Shaping a nanobody against an AIG2-like domain protein

Our target is a gamma-glutamylcyclotransferase AIG2-like domain-containing protein from Halobacteriovorax, possibly a single domain of it. The site spans several strands, their adjoining loops and part of a helix. All structures here are models, and whether a change helps or hurts binding is a computed prediction that no measurement has checked.

Target sequence: MKIFVFGSLLSQDVLNIVLGENHIRLDKLPIKEISNFQAYYVENEDYPMLVEKEYEVLSGKVITIDNKEHLDRLTHYEGEENPLKIISADDSLYAFLADSTLTPSPKKWDLNNWLQSPAYKDFLERVKKFMSQIELGLDNW

Starting nanobody: QVQLQESGGGLVQPGGSLRLSCAASGTTLSKNINGWYRQAPGKERELVASITPGGSIAYAESVEGRFTISRDNVKNTLYLQMNSLKPEDTAMYYCRDETNFSWGQGTQVTVSS

Here is the predicted structure of the unmutated complex.
Amino acid sequence: MKIFVFGSLLSQDVLNIVLGENHIRLDKLPIKEISNFQAYYVENEDYPMLVEKEYEVLSGKVITIDNKEHLDRLTHYEGEENPLKIISADDSLYAFLADSTLTPSPKKWDLNNWLQSPAYKDFLERVKKFMSQIELGLDNW
Amino acid sequence: QVQLQESGGGLVQPGGSLRLSCAASGTTLSKNINGWYRQAPGKERELVASITPGGSIAYAESVEGRFTISRDNVKNTLYLQMNSLKPEDTAMYYCRDETNFSWGQGTQVTVSS
């Protein structure tokens, strides 16, 4: 399964925490652009959402997920508010696309600014805790 | 032990119609992402249509407006209605449970002019 990633999953540290054991090297992957999508910060939050936006272009990367364990971990990480959807049938390309329960702010997502922010270190600790709780049947951030 | 069994393939004239079926066991299709793929001789397997648990649907550009994916949750069966068939639609058609990474055995569709 080919999945377009654009947000926090473009951090190798975040990706490794989310997937656990894996062989994905983000620095070896080419940049992918998708049309008619844009990423914004979620209203009053420090993380992004992917939305359909006519005439916009968004850069990210394509990761290949080939097992159910990794897919289940990604789905758990993204949550029910970001269901996995096909965004290009011709490219066989999926993305976690925000549903109507999330409200975008007017601020476009900026990965480089986020990676350099104090929020990033705090996020790493929160995601470690969240993903470790998956084995206990707990879904809380 | 997901099992997917396709049926409904065959020989049809251009402009004709076929309905493919995929009966599933060991999984609940309505909880998963499901798809139809096809592979023509000497070509890569390509996605034809996809449906999500929420009912979101996507089609390859080459089949949009001619093919319709649907799911019967009571029968646990995925369908592909293929109308206005063209020689270019000739391929082996595969059902896939995307969520469980499972394939059916395929059913041959041949559109002969």

Residues are numbered sequentially along each chain, with no antibody numbering scheme. On the target, the strands supply M1, I65, L84, K85, I86, S92 and Y94, the loops D66, N67, A89 and D90, and the helix K68 and L71.

At the start, the nanobody's I33, in CDR1, rests on target L84 and Y94. From CDR2, S50 and A58 lie against target I86. Framework L47 covers target I86, A89 and S92, while framework E61 makes a backbone hydrogen bond with target D90, despite their like charges. In CDR3, E98 hydrogen-bonds to target Y94, and F101 nestles among target I65, D66, N67, K68 and L71.

Every mutation is made in the nanobody, and each variant is compared with its parent, the best design up to that point.

1. We begin with S50N+E98T, in CDR2 and CDR3. This variant outperforms the starting design in silico and becomes the parent. N50 keeps the serine's contact with target I86, and its longer amide side chain also reaches target Y94, packing against it and forming a hydrogen bond. T98 gives up the glutamate's hydrogen bond to that tyrosine and only grazes Y94 and target M1. The bond has in effect moved from CDR3 to CDR2, though we cannot divide the credit between the mutations.

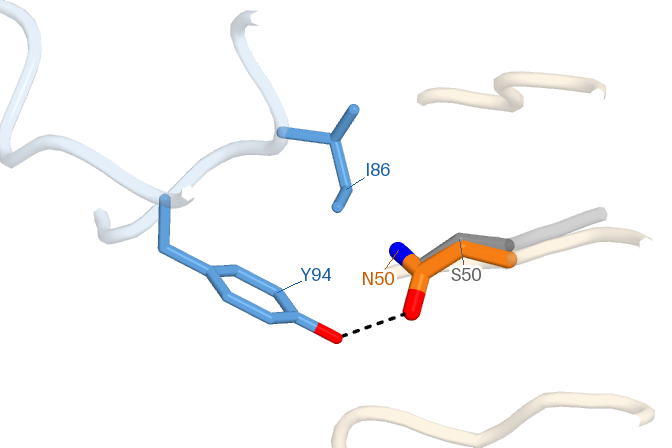
S50N beside target I86 and Y94, with the old side chain in gray, the new one in orange and target residues in blue. In every panel, a dashed line is a polar contact in that particular model; the text counts only contacts that most of the models share.

2. Next comes Y59R, in CDR2, which ranks far worse. The tyrosine only brushes target A89, yet with arginine in its place the model finds no reliable way to dock the nanobody. So faint a contact does not explain the loss. The ring may help support the nanobody's own structure.

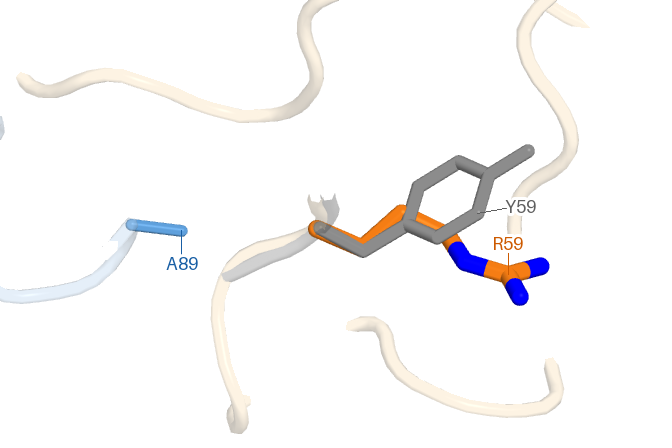
Y59R shown with target A89.

3. With F101N, in CDR3, the design underperforms badly in silico. In the parent, the phenylalanine lies against target M1, I65, D66, N67, K68 and L71, and the variant has no dependable binding pose. Asparagine is smaller and polar, a poor substitute for a ring among methionine, isoleucine and leucine side chains. We can infer that F101 is a hydrophobic anchor.

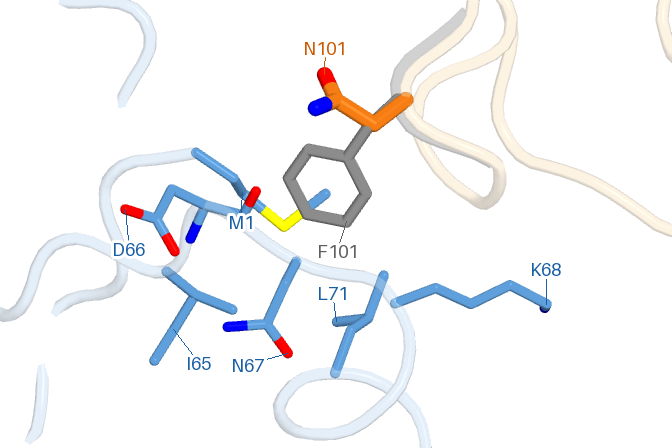
F101N, laid onto the parent's pose, with target M1, I65, D66, N67, K68 and L71.

4. Back in CDR2, S56D ranks better than the parent. The serine hardly reaches target K85, whereas the aspartate packs against the lysine and forms a salt bridge with it. Placing a carboxylate by that positive charge is the likely source of the gain. D56 is carried forward.

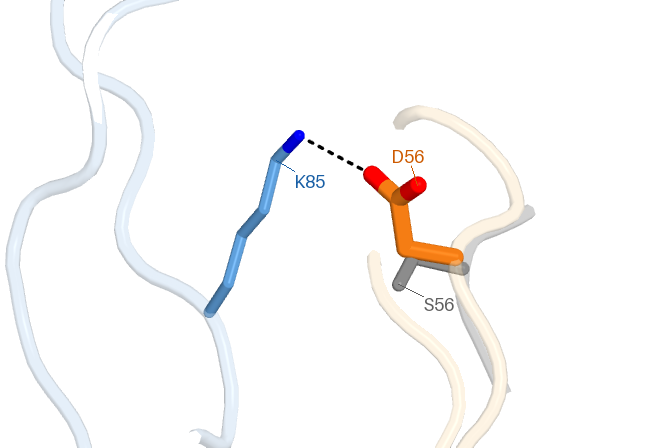
S56D next to target K85.

5. A58K+T98I changes CDR2 and CDR3 together, and it ranks worse. K58 retains the alanine's contact with target I86 and extends to I87. Meanwhile T98, which in the current parent sits against target M1, gives way to an isoleucine that only skims M1 and Y94. The cost could come from a long, charged side chain on a nonpolar patch, from the looser contact with M1, or from both. Neither mutation is kept.

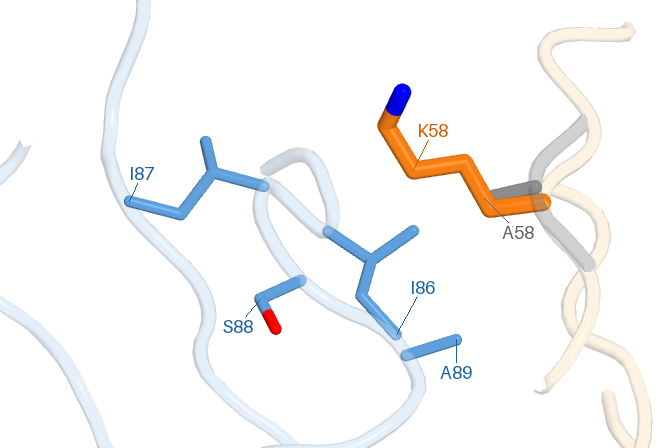
A58K with target I86, I87, S88 and A89.

6. I33M+T98W, in CDR1 and CDR3, underperforms by a wide margin in silico. In the parent, I33 rests on target L84 and Y94, and T98 on target M1. The variant cannot be placed with confidence, so we have no new contacts to read. Tryptophan may be too bulky, or flexible methionine may fit less snugly than branched isoleucine, and this pair cannot tell us which.

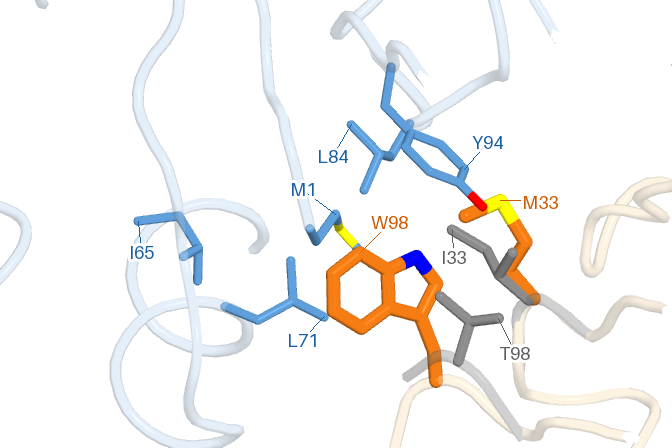
I33M+T98W, laid onto the parent's pose, with target M1, I65, L71, L84 and Y94.

7. Now take A58E alone, in CDR2. It ranks much worse. Glutamate lies against target I86 just as alanine does, so the contacts offer little explanation. One plausible reading is that a larger, charged group pays to shed water beside a hydrophobic residue and gets no salt bridge in return.

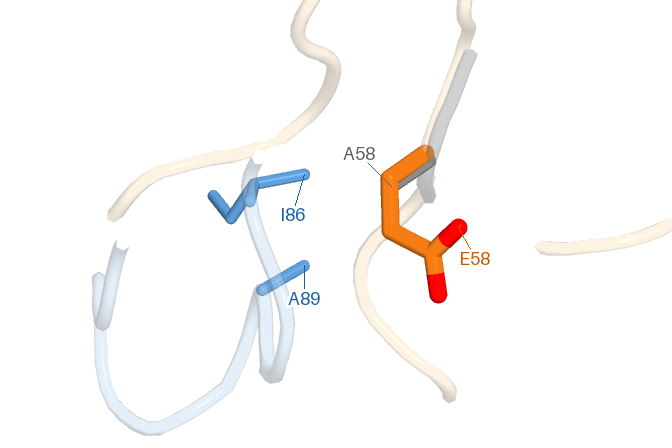
A58E near target I86 and A89.

8. For I33T+D56E, in CDR1 and CDR2, the ranking is far worse than the parent's. Threonine loses the isoleucine's contact with target L84 and scarcely meets Y94. E56 preserves both the packing and the salt bridge with target K85. Suspicion therefore falls on the smaller, more polar residue at 33, although the glutamate's extra length may carry a cost too.

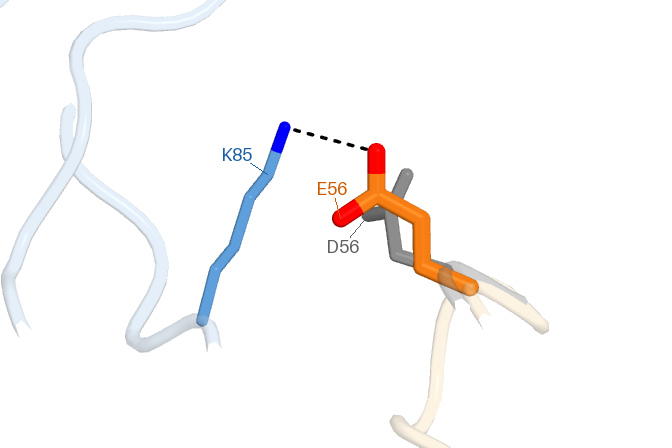
D56E alongside target K85.

9. D56R reverses a charge in CDR2, and the variant heavily underperforms in silico. The salt bridge to target K85 disappears. The arginine does find partners: it pairs with the target's E52, lies against K85 and I86, and hydrogen-bonds to the I86 backbone. Elsewhere, the nanobody's L47 loses contact with I86. The new interactions apparently cannot make up for replacing an attraction to K85 with a like charge beside it.

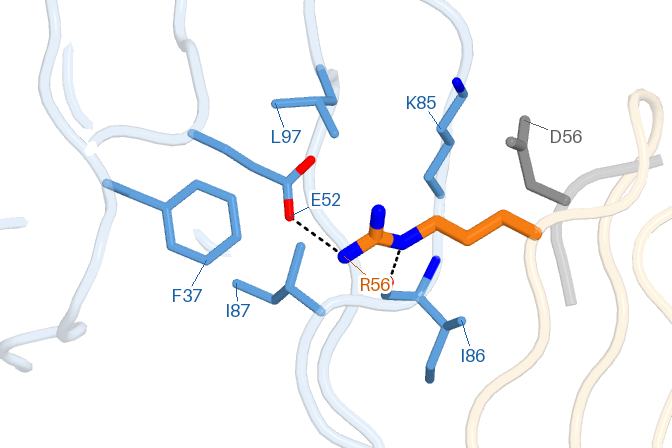
D56R among target F37, E52, K85, I86, I87 and L97.

10. A58M+T99Q, in CDR2 and CDR3, ranks a long way below the parent. Where alanine meets only target I86, methionine stretches along I86, I87, S88 and A89. Glutamine settles against target L71, whereas threonine lightly touches K68 and L71. Both side chains gain contact, so the contacts do not account for the result. Perhaps the added bulk disturbs the fit of the surrounding interface.

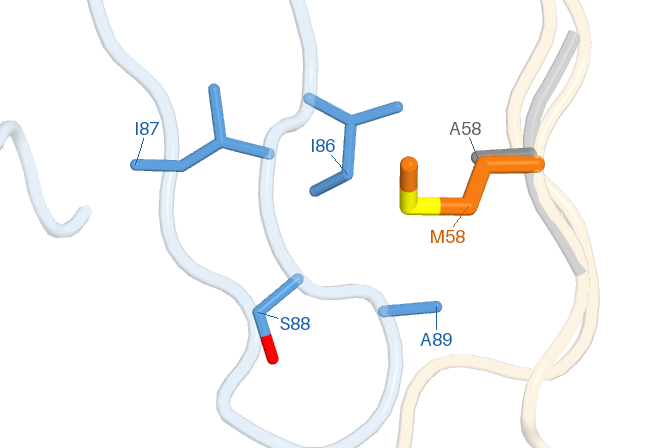
A58M along target I86, I87, S88 and A89.

11. We turn to T52D, in CDR2, which outperforms the parent in silico. The threonine makes only glancing contact with target L84 and K85, but the aspartate packs against K85 and forms a salt bridge. The nanobody's D56 stops packing on the lysine while keeping its own salt bridge, and L47 slips off target I86. Flanking K85 with carboxylates seems to outweigh those losses. This variant is the new parent.

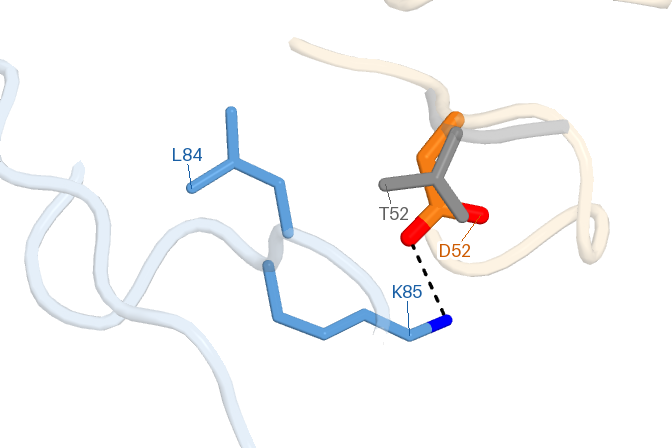
T52D with target L84 and K85.

12. The CDR3 mutation T98S ranks about level with the parent. Removing the methyl group loosens the packing on target M1, leaving serine in faint contact with M1 and Y94. That packing appears to contribute little to predicted binding. With nothing gained, T98 stays.

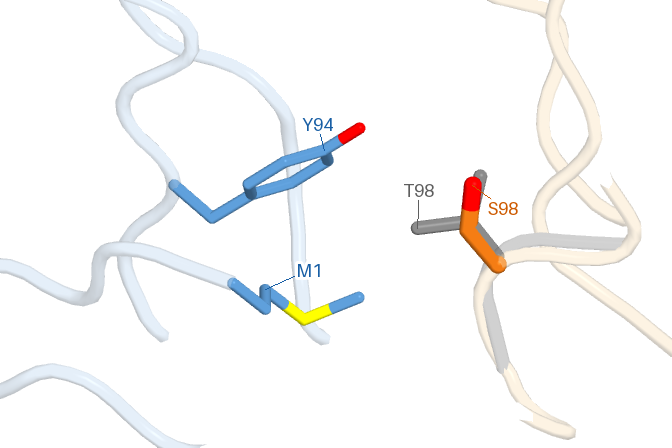
T98S near target M1 and Y94.

13. A58Y+T99W puts aromatic rings into CDR2 and CDR3, and it ranks far worse. In this parent, A58 only grazes target I86 and A89, and T99 does the same with target K68 and L71. The variant yields no trustworthy pose. Crowding by either ring is a reasonable guess, since a lightly touching residue need not have spare room around it.

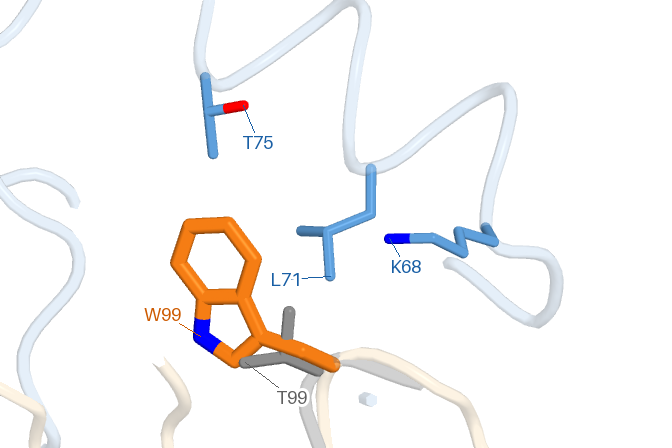
T99W with target K68, L71 and T75.

14. I33F+D56Y, in CDR1 and CDR2, underperforms in silico. F33 keeps the isoleucine's contacts with target L84 and Y94 and adds K85. Y56 trades the salt bridge with K85 for packing on target I86, and the nanobody's D52 no longer packs against the lysine. The weakened hold on K85 is a likely cause, but the larger ring at 33 may share the blame.

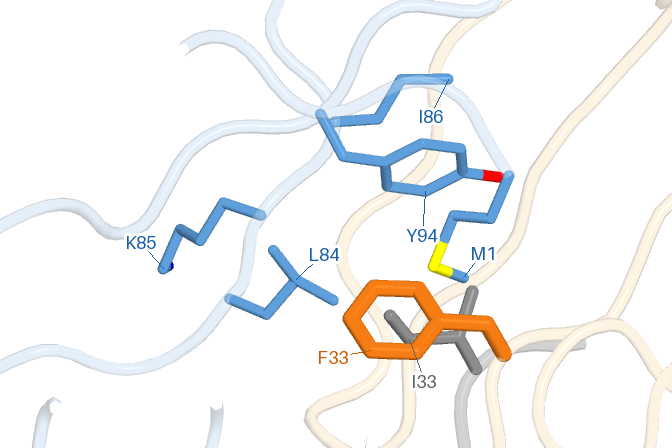
I33F among target M1, L84, K85, I86 and Y94.

15. With D52S, in CDR2, the design ranks worse. The aspartate's packing and salt bridge with target K85 both vanish, and serine makes no lasting contact with the target. Like the original threonine, this small neutral residue falls short of aspartate, which suggests that the charge matters. The parent is retained.

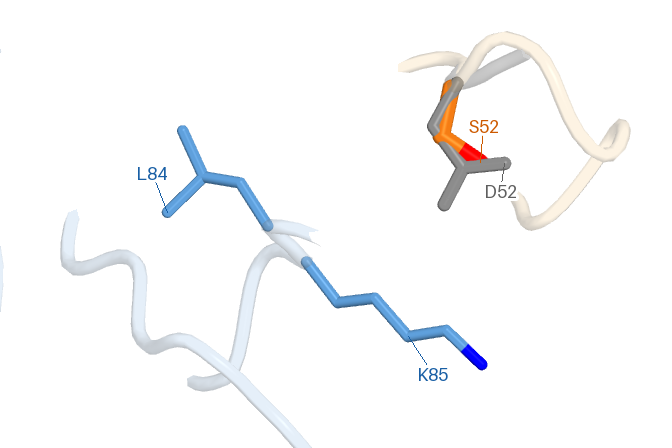
D52S beside target L84 and K85.

The best design overall is variant 11, carrying S50N+T52D+S56D+E98T. It ranks far better than the starting nanobody, and its interface is predicted with confidence.

Final nanobody: QVQLQESGGGLVQPGGSLRLSCAASGTTLSKNINGWYRQAPGKERELVANIDPGGDIAYAESVEGRFTISRDNVKNTLYLQMNSLKPEDTAMYYCRDTTNFSWGQGTQVTVSS

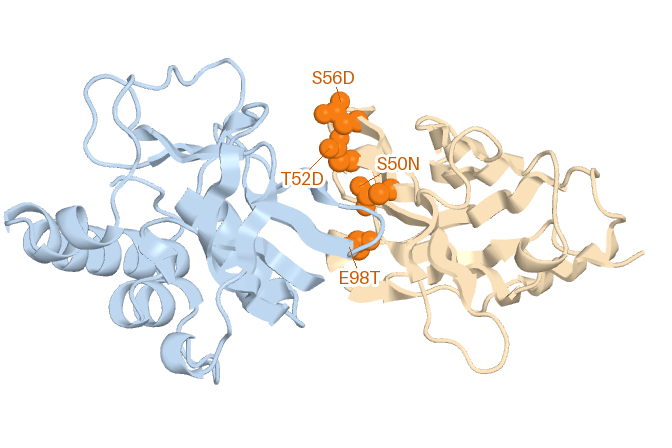
The whole final complex, with the target in pale blue, the nanobody in pale orange and the side chains that differ from the start as orange spheres.

So what does this target want? The predictions favor a hydrophobic core of contacts with well-placed polar partners around it. That means the nanobody's aromatic F101 in the patch around target M1, I65 and L71, and its branched I33 on target L84 and Y94, although position 33 is only ever changed alongside another. They favor aspartates at nanobody positions 52 and 56, both paired with target K85. N50 spans target I86 and Y94, and goes with a small residue at 98, where threonine and serine serve about equally. The nanobody's L47 on target A89 and S92, E61 by D90, and N100 on K68 complete the modelled interface, but are untested.

The predictions argue against a small polar residue at nanobody position 101, a positive charge at 56, removing the acid at 52, and arginine in place of Y59. They also favor keeping A58 and T99 small, with the caution that only A58E is tested alone. Every variant that enlarges either residue ranks worse, even when it touches more of the target.